Scientist: How can a helical minibinder grip a surface that mixes charged side chains, nonpolar patches and exposed backbone? The target is a bacterial TGS domain-containing protein: MTAVSPATGEGLEEVRKNLFRLLNVVRVYSKAPGKKPDLAEPFTLRRGSTVMDMAQAVHKDFAQNLKYARIWRPDKFQGQMANREQALEDGDIIELHM

The starting binder is: MEEVLRILRRVAAETEDEEARRTAYSLIAEAERQGEFSGAERLEALERIMLSMIDFGAANPEFQPLINRGATLLEAIIAEEEAAN

Here is the predicted structure of the unmutated complex.
């Protein structure tokens, strides 16, 4: 604990910055059915957000009419169906179906 | 930053909810003041504004797609500032 440099604080500042972003937001990407993911336009959401939260951020029509989603996450999901309550992680690609 | 402010001003003009209007004006004021900071302090101010915008959108579903676009633009601004420093 006392090994941290209190005089400069440089190590603490860099850790704080990384933790702040990692602890607070996720960035997810949309994909239209039959199309490639739109990696140029992320949706920035609070950590803990769900598929339903993403649908709301994309457009009211998705929030009102969502039937199901498909999710891609490296080493975890390869297009499996996800329900509205599915928690999102940073980098997720989500295909919303109305 | 100009587009973020345009979004917030549009919400303030269009909402019929007095609390939402007050929140939008508070965010506008913070967004206009962030230029008075530099380095790490400016990044902290931008991050705080971004998180407040995300929460604002979640609390105001009728404006959430618009507000979230603003928050995403701000995340990009933050990323550029981190890369420049």

Colleague: It must match each kind of chemistry, using its third and fourth helices. All structures and outcomes here are computed, not measured. Each step mutates the reference, the best design so far, and only an improvement replaces it.

Scientist: Does Leu51Glu in the binder make the association less stable?

Colleague: Yes, far less stable in the prediction. Leu51 rests against the target's Phe20, Asn24 and Arg46, and the variant has no reliable placement. A carboxylate probably substitutes poorly for that nonpolar packing.

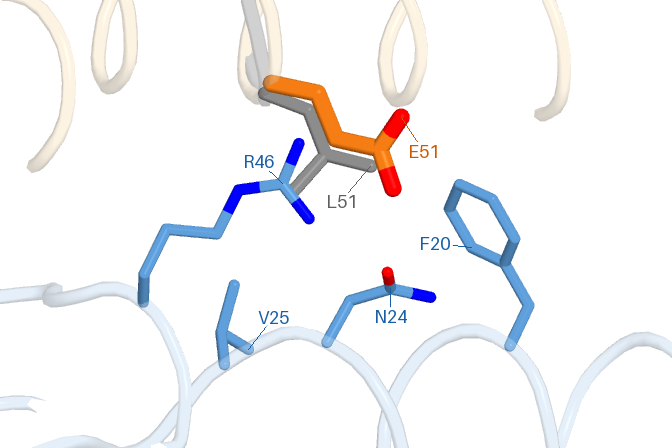
Leu51Glu is overlaid on the reference pose, with the old side chain gray, the new one orange, and target Phe20, Asn24 and Arg46 blue. Each close-up shows one of several predicted models, with close polar atoms joined by dashes; the description keeps to bonds found in a majority of the models.

Scientist: How do Glu47Asp, Gln64Leu and Glu75Lys together rank against the reference?

Colleague: The reference is predicted to bind far more strongly. Glu47 meets target Phe20, Gln64 meets target Gln56, and Glu75 pairs with target Arg21 and Arg27. The variant's position is uncertain, and the mutations' effects are inseparable here.

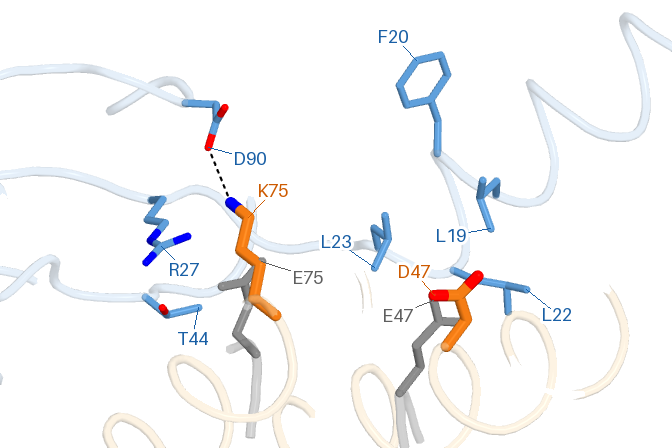
Glu75Lys and Glu47Asp are shown with target Phe20, Arg27 and Thr44.

Scientist: With Glu44Asp, Met50Arg and Ile54Leu, does the binder hold on as well?

Colleague: No, its modelled hold is much poorer, with no convincing arrangement. Originally Glu44 pairs with target Arg16, Met50 grazes target Val25 and Thr44, and Ile54 lies against target Thr44 and Arg46. Any of these could be disturbed.

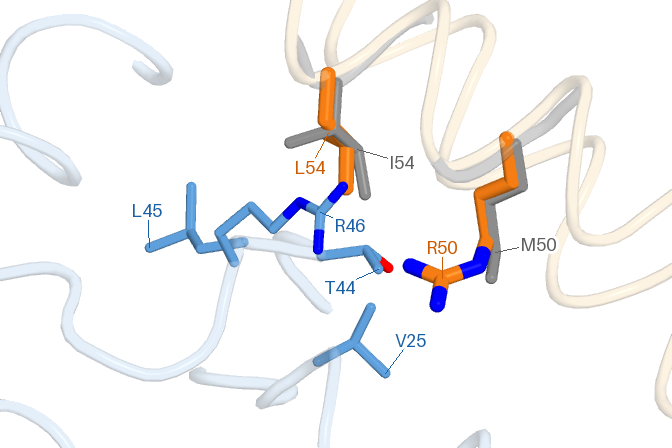
Ile54Leu and Met50Arg are overlaid on the reference pose near target Val25, Thr44 and Arg46.

Scientist: Is Glu75Lys alone a stronger binder or a weaker one?

Colleague: A much weaker one in the prediction, and it cannot be placed reliably. Glu75 forms salt bridges from helix 4 to target Arg21 and Arg27, which would probably repel a lysine.

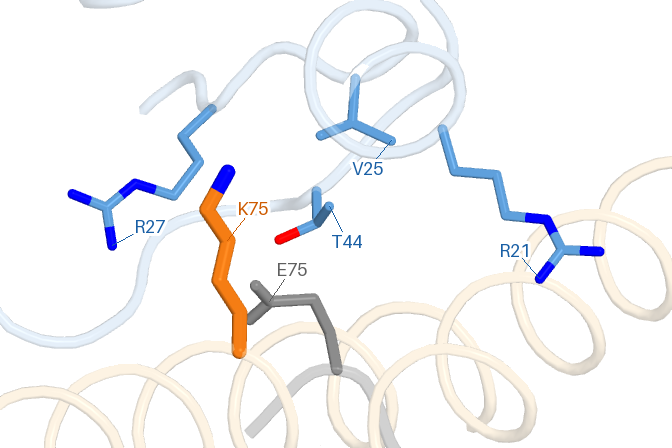
Glu75Lys is shown with target Arg21 and Arg27.

Scientist: Do Leu51Val and Asp55Glu destabilize the association?

Colleague: Yes, predicted stability falls sharply, leaving the geometry uncertain. Valine may fall short of the surface Leu51 covers, while the longer glutamate may misalign Asp55's salt bridge to target Arg46.

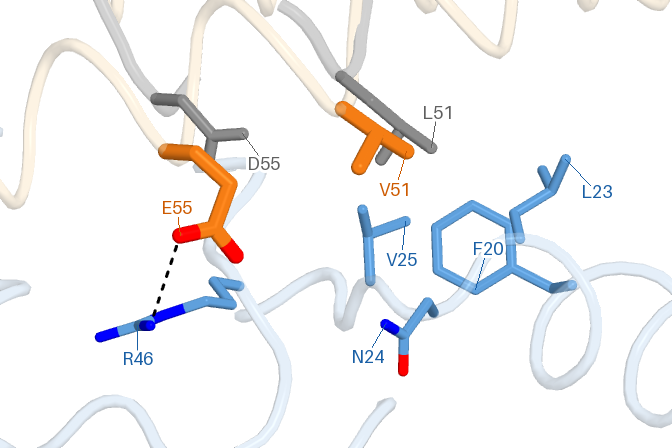
Leu51Val and Asp55Glu are shown with target Phe20, Asn24 and Arg46.

Scientist: Which binds more strongly, Gln64Arg or the reference?

Colleague: The variant is predicted to be far stronger and becomes the reference. Glutamine simply leans on target Gln56. Arginine hydrogen-bonds to it and reaches Asp53 on the same target helix, forming a salt bridge that plausibly drives the gain. Binder Thr72 also gains a hydrogen bond to the backbone of target Pro42.

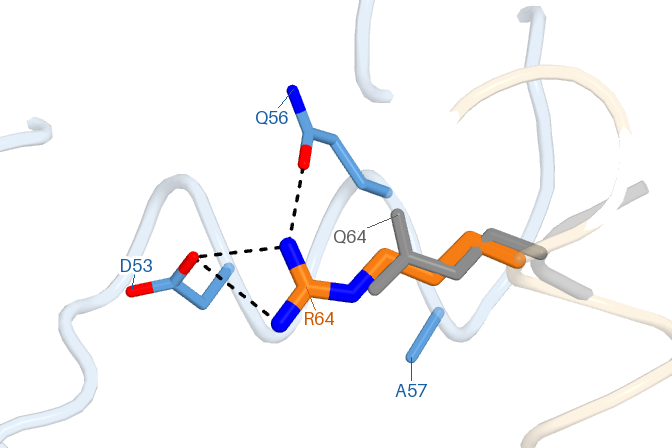
Gln64Arg is shown with target Asp53, Gln56 and Ala57.

Scientist: Does Glu47Leu hold on as well as before?

Colleague: No, the computed hold is far worse, with no dependable placement. Glu47 now only brushes target Phe20, so the contacts don't explain this.

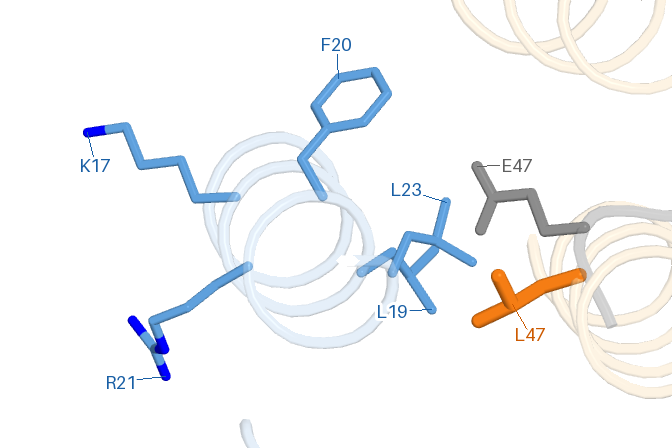
Glu47Leu is shown with target Phe20 and Arg21.

Scientist: Do Glu44Asp, Ile54Val and Pro65Glu make a stronger or weaker binder?

Colleague: A far weaker one is predicted, its position unresolved. Glu44 has no consistent partner here, but Ile54 covers target Thr44, Leu45 and Arg46, and Pro65 nestles against target Ala57, Val58 and His59. Shrinking or charging these nonpolar side chains may spoil their fit.

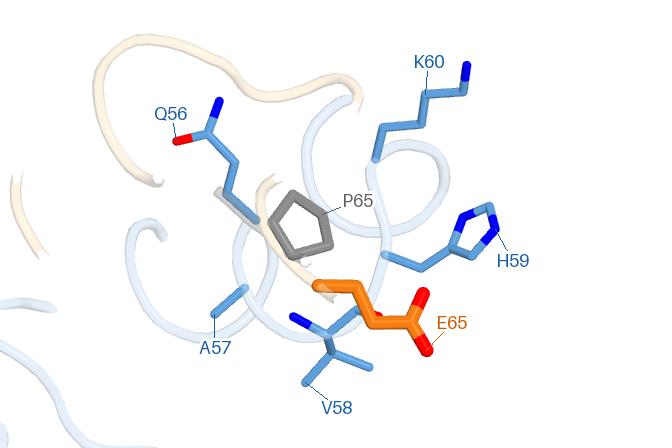
Pro65Glu is shown with target Ala57, Val58 and His59.

Scientist: Is the association less stable with Asp55Glu and Pro65Leu?

Colleague: Yes, much less stable as modelled, and no clear arrangement emerges. Both keep their chemical class but grow, perhaps upsetting the salt bridge to target Arg46 or crowding proline's site.

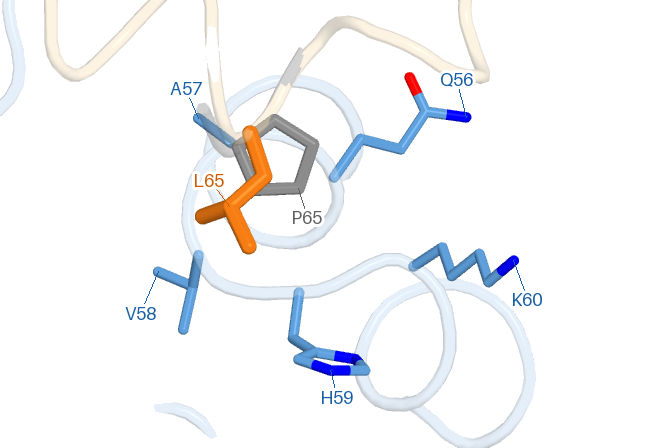
Pro65Leu is shown with target Ala57, Val58 and His59.

Scientist: Rank Glu47Leu, Thr72Ser and Glu75Tyr together against the reference.

Colleague: The variant is predicted to bind more strongly, so all three carry forward. Tyr75 trades a salt bridge to target Arg27 for packing against target Arg21, Val25 and Arg27, plus a hydrogen bond to Arg21. Ser72 keeps threonine's hydrogen bonds to the target backbone at Pro42 and Thr44, and bonds to Thr44's side chain. Leu47 meets target Arg21. Since Glu47Leu alone fares badly, context seems to matter, but no single mutation earns the credit.

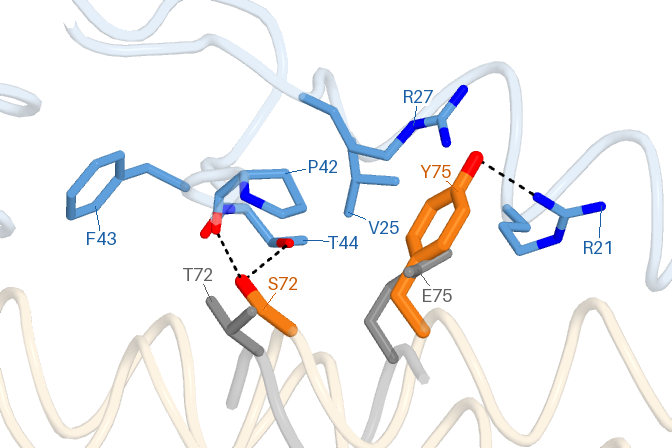
Glu75Tyr and Thr72Ser are shown with target Arg21, Val25, Arg27, Pro42 and Thr44.

Scientist: Which describes Ala40Glu with Pro65Ser, stronger or weaker?

Colleague: Much weaker, by prediction. Position 40 swaps a backbone hydrogen bond with target Lys17 for a salt bridge with target Arg16. Ser65 hydrogen-bonds to the backbone of target Ala57 and Val58, while Ile54 loses target Leu45. The new polar contacts apparently cannot repay the lost packing.

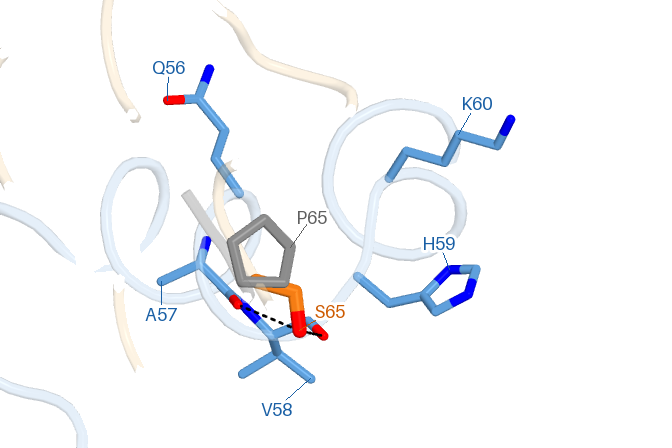
Pro65Ser is shown with target Ala57, Val58 and His59.

Scientist: Does Arg64Leu make the association less stable?

Colleague: Yes, computed stability drops steeply, without a trustworthy pose. Leucine can supply neither the salt bridge to target Asp53 nor the hydrogen bond to target Gln56, which likely explains it.

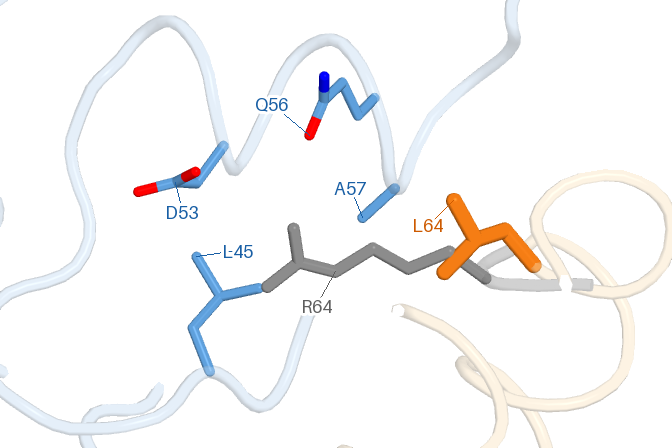
Arg64Leu is shown with target Asp53 and Gln56.

Scientist: Which binds better, the reference or Glu44Leu with Tyr75Ile and Glu82Asp?

Colleague: The reference, by a wide predicted margin. Its Glu44 pairs with target Lys17 and its Glu82 with target Arg21. Removing one acid, shortening the other or losing Tyr75's ring could each matter, but the variant's contacts are uncertain.

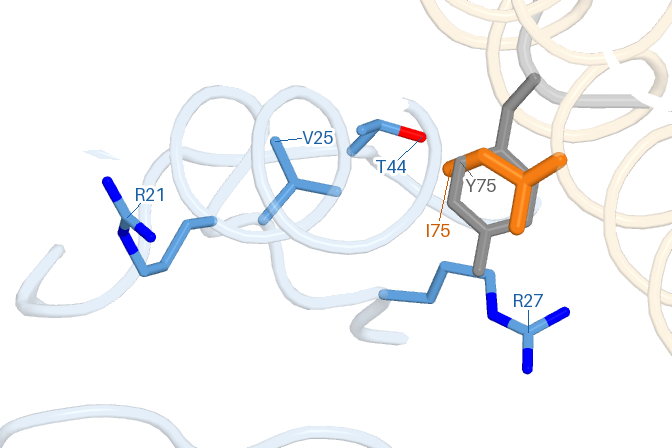
Tyr75Ile is shown with target Arg21, Val25 and Arg27.

Scientist: Does the binder hold on as well with Ile54Met, Asp55Ser and Arg64Leu?

Colleague: No, its expected hold is far weaker, with no settled position. The mutations alter packing at target Thr44 and Leu45 and remove the charges facing target Arg46 and Asp53. Arg64Leu is harmful alone, so the others cannot be judged.

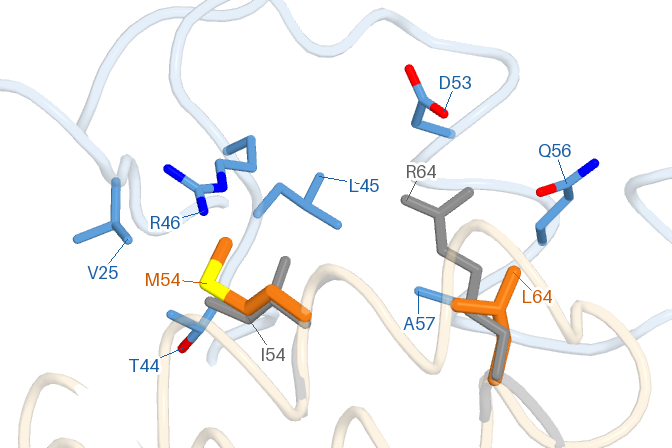
Arg64Leu and Ile54Met are overlaid on the reference pose near target Thr44, Leu45, Asp53 and Gln56.

Scientist: Is Arg64Lys stronger or weaker than the reference?

Colleague: Far weaker in the prediction. Lysine keeps the bonds to target Asp53 and Gln56, yet binder Ala40, Ile54 and Pro65 lose contacts with target Lys17, Leu45 and His59, respectively. Arginine's broad, flat tip may seat the binder in a way that charge alone cannot.

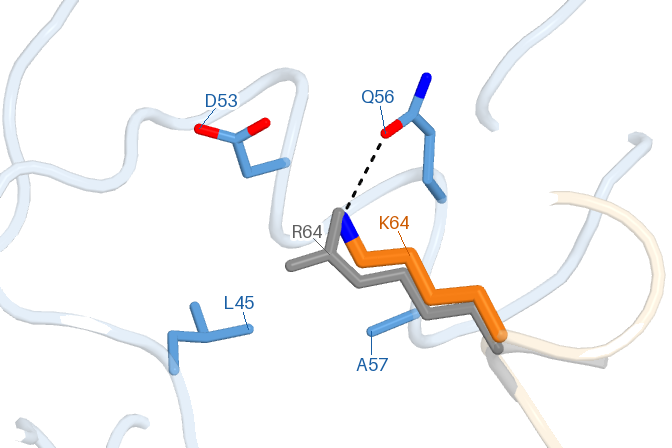
Arg64Lys is shown with target Asp53, Gln56 and Ala57.

Scientist: Do Glu44Asn, Leu47Phe and Leu51Asn destabilize the complex?

Colleague: Yes, greatly, as modelled. Asn44 hydrogen-bonds to target Arg21 instead of pairing with Lys17, Phe47 extends to target Leu22, and Asn51 replaces leucine's packing with hydrogen bonds to target Arg46. The binder shifts and Ile54 leaves target Thr44 and Leu45, which may outweigh those additions.

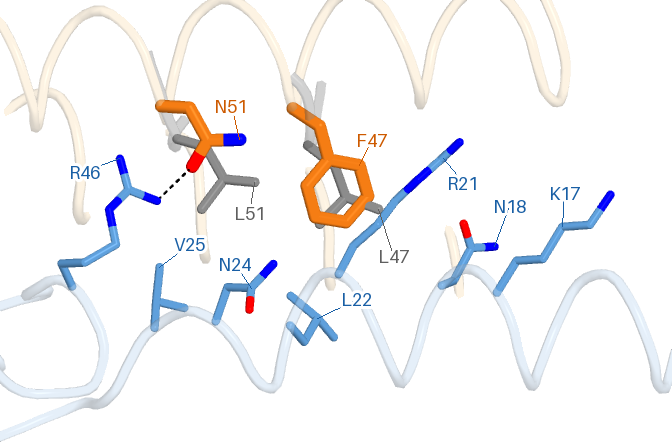
Leu51Asn and Leu47Phe are shown with target Arg21, Leu22 and Arg46.

Scientist: How does Pro61Ala with Ile78Thr rank?

Colleague: The reference is expected to bind far more strongly, and the variant's placement is unclear. Pro61 only skims target Gln56, as Ile78 does target Arg21, so the contacts offer little explanation.

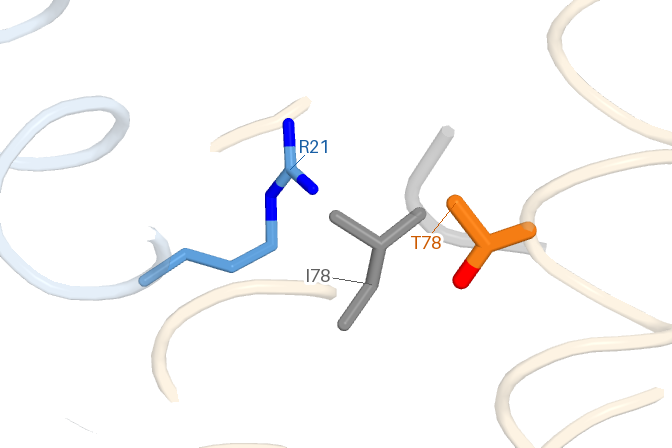
Ile78Thr is overlaid on the reference pose beside target Arg21.

Scientist: With Leu47Ile and Ala79Glu, does it still hold on as well?

Colleague: Yes, and even better in the prediction, making this the reference. Ala79 has no regular partner, whereas Glu79 forms a salt bridge with target Arg27. Ile47 gives up target Arg21, Ile54 gains target Val25, and Ala40 loses its bond to target Lys17. The new charge pair is a plausible cause, though neither mutation is tested alone.

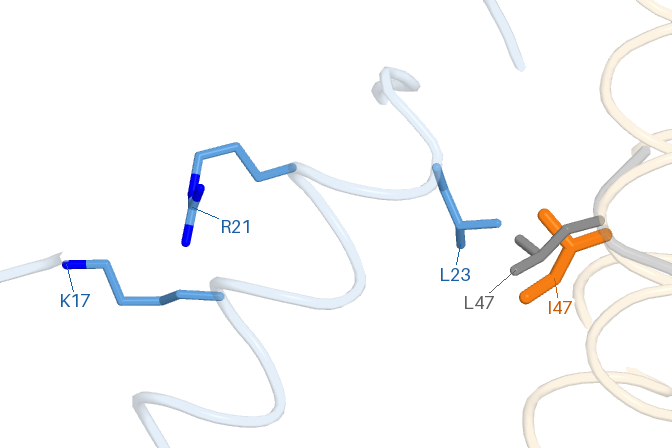
Leu47Ile is shown with target Lys17, Arg21 and Leu23.

Scientist: Do Pro65Leu and Glu79Ile give a stronger binder or a weaker one?

Colleague: A far weaker one is predicted, with no credible pose. Isoleucine cannot form Glu79's salt bridge to target Arg27, and leucine may fit poorly where proline meets target Ala57, Val58 and His59.

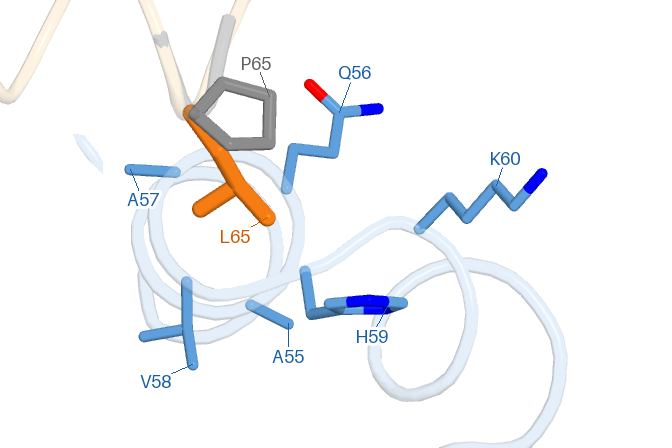
Pro65Leu is overlaid on the reference pose near target Ala57, Val58 and His59.

Scientist: Which design is best overall?

Colleague: The one carrying Glu47Ile, Gln64Arg, Thr72Ser, Glu75Tyr and Ala79Glu. It is predicted to bind far better than the start, with a confidently modelled interface: MEEVLRILRRVAAETEDEEARRTAYSLIAEAERQGEFSGAERLEALIRIMLSMIDFGAANPEFRPLINRGASLLYAIIEEEEAAN

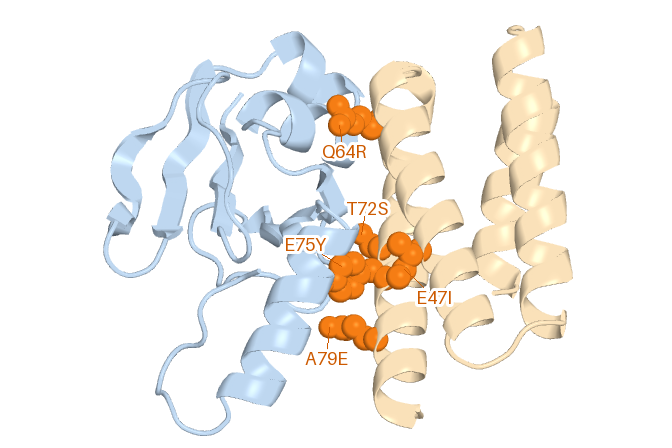
The final complex shows the target in pale blue and the binder in pale orange, with side chains that differ from the start as orange spheres.

Scientist: So what does this target want from a binder?

Colleague: Most clearly, the predictions favor arginine at binder position 64, facing target Asp53 and Gln56. They also favor acids opposite target arginines: Asp55 against Arg46, and Glu79 against Arg27. Binder Leu51, Ile54, Pro65 and Tyr75 supply nonpolar and aromatic packing, while its polar Asn68 and Ser72 hydrogen-bond to the target backbone around Thr44.

Single mutations argue against leucine or even lysine at 64, glutamate at 51 and lysine at 75, and leucine at 47 is tolerated only alongside other changes. Every variant replacing Ile54, Asp55 or Pro65 also fares badly, so the predictions favor keeping those shapes, although that evidence comes only from combined mutations.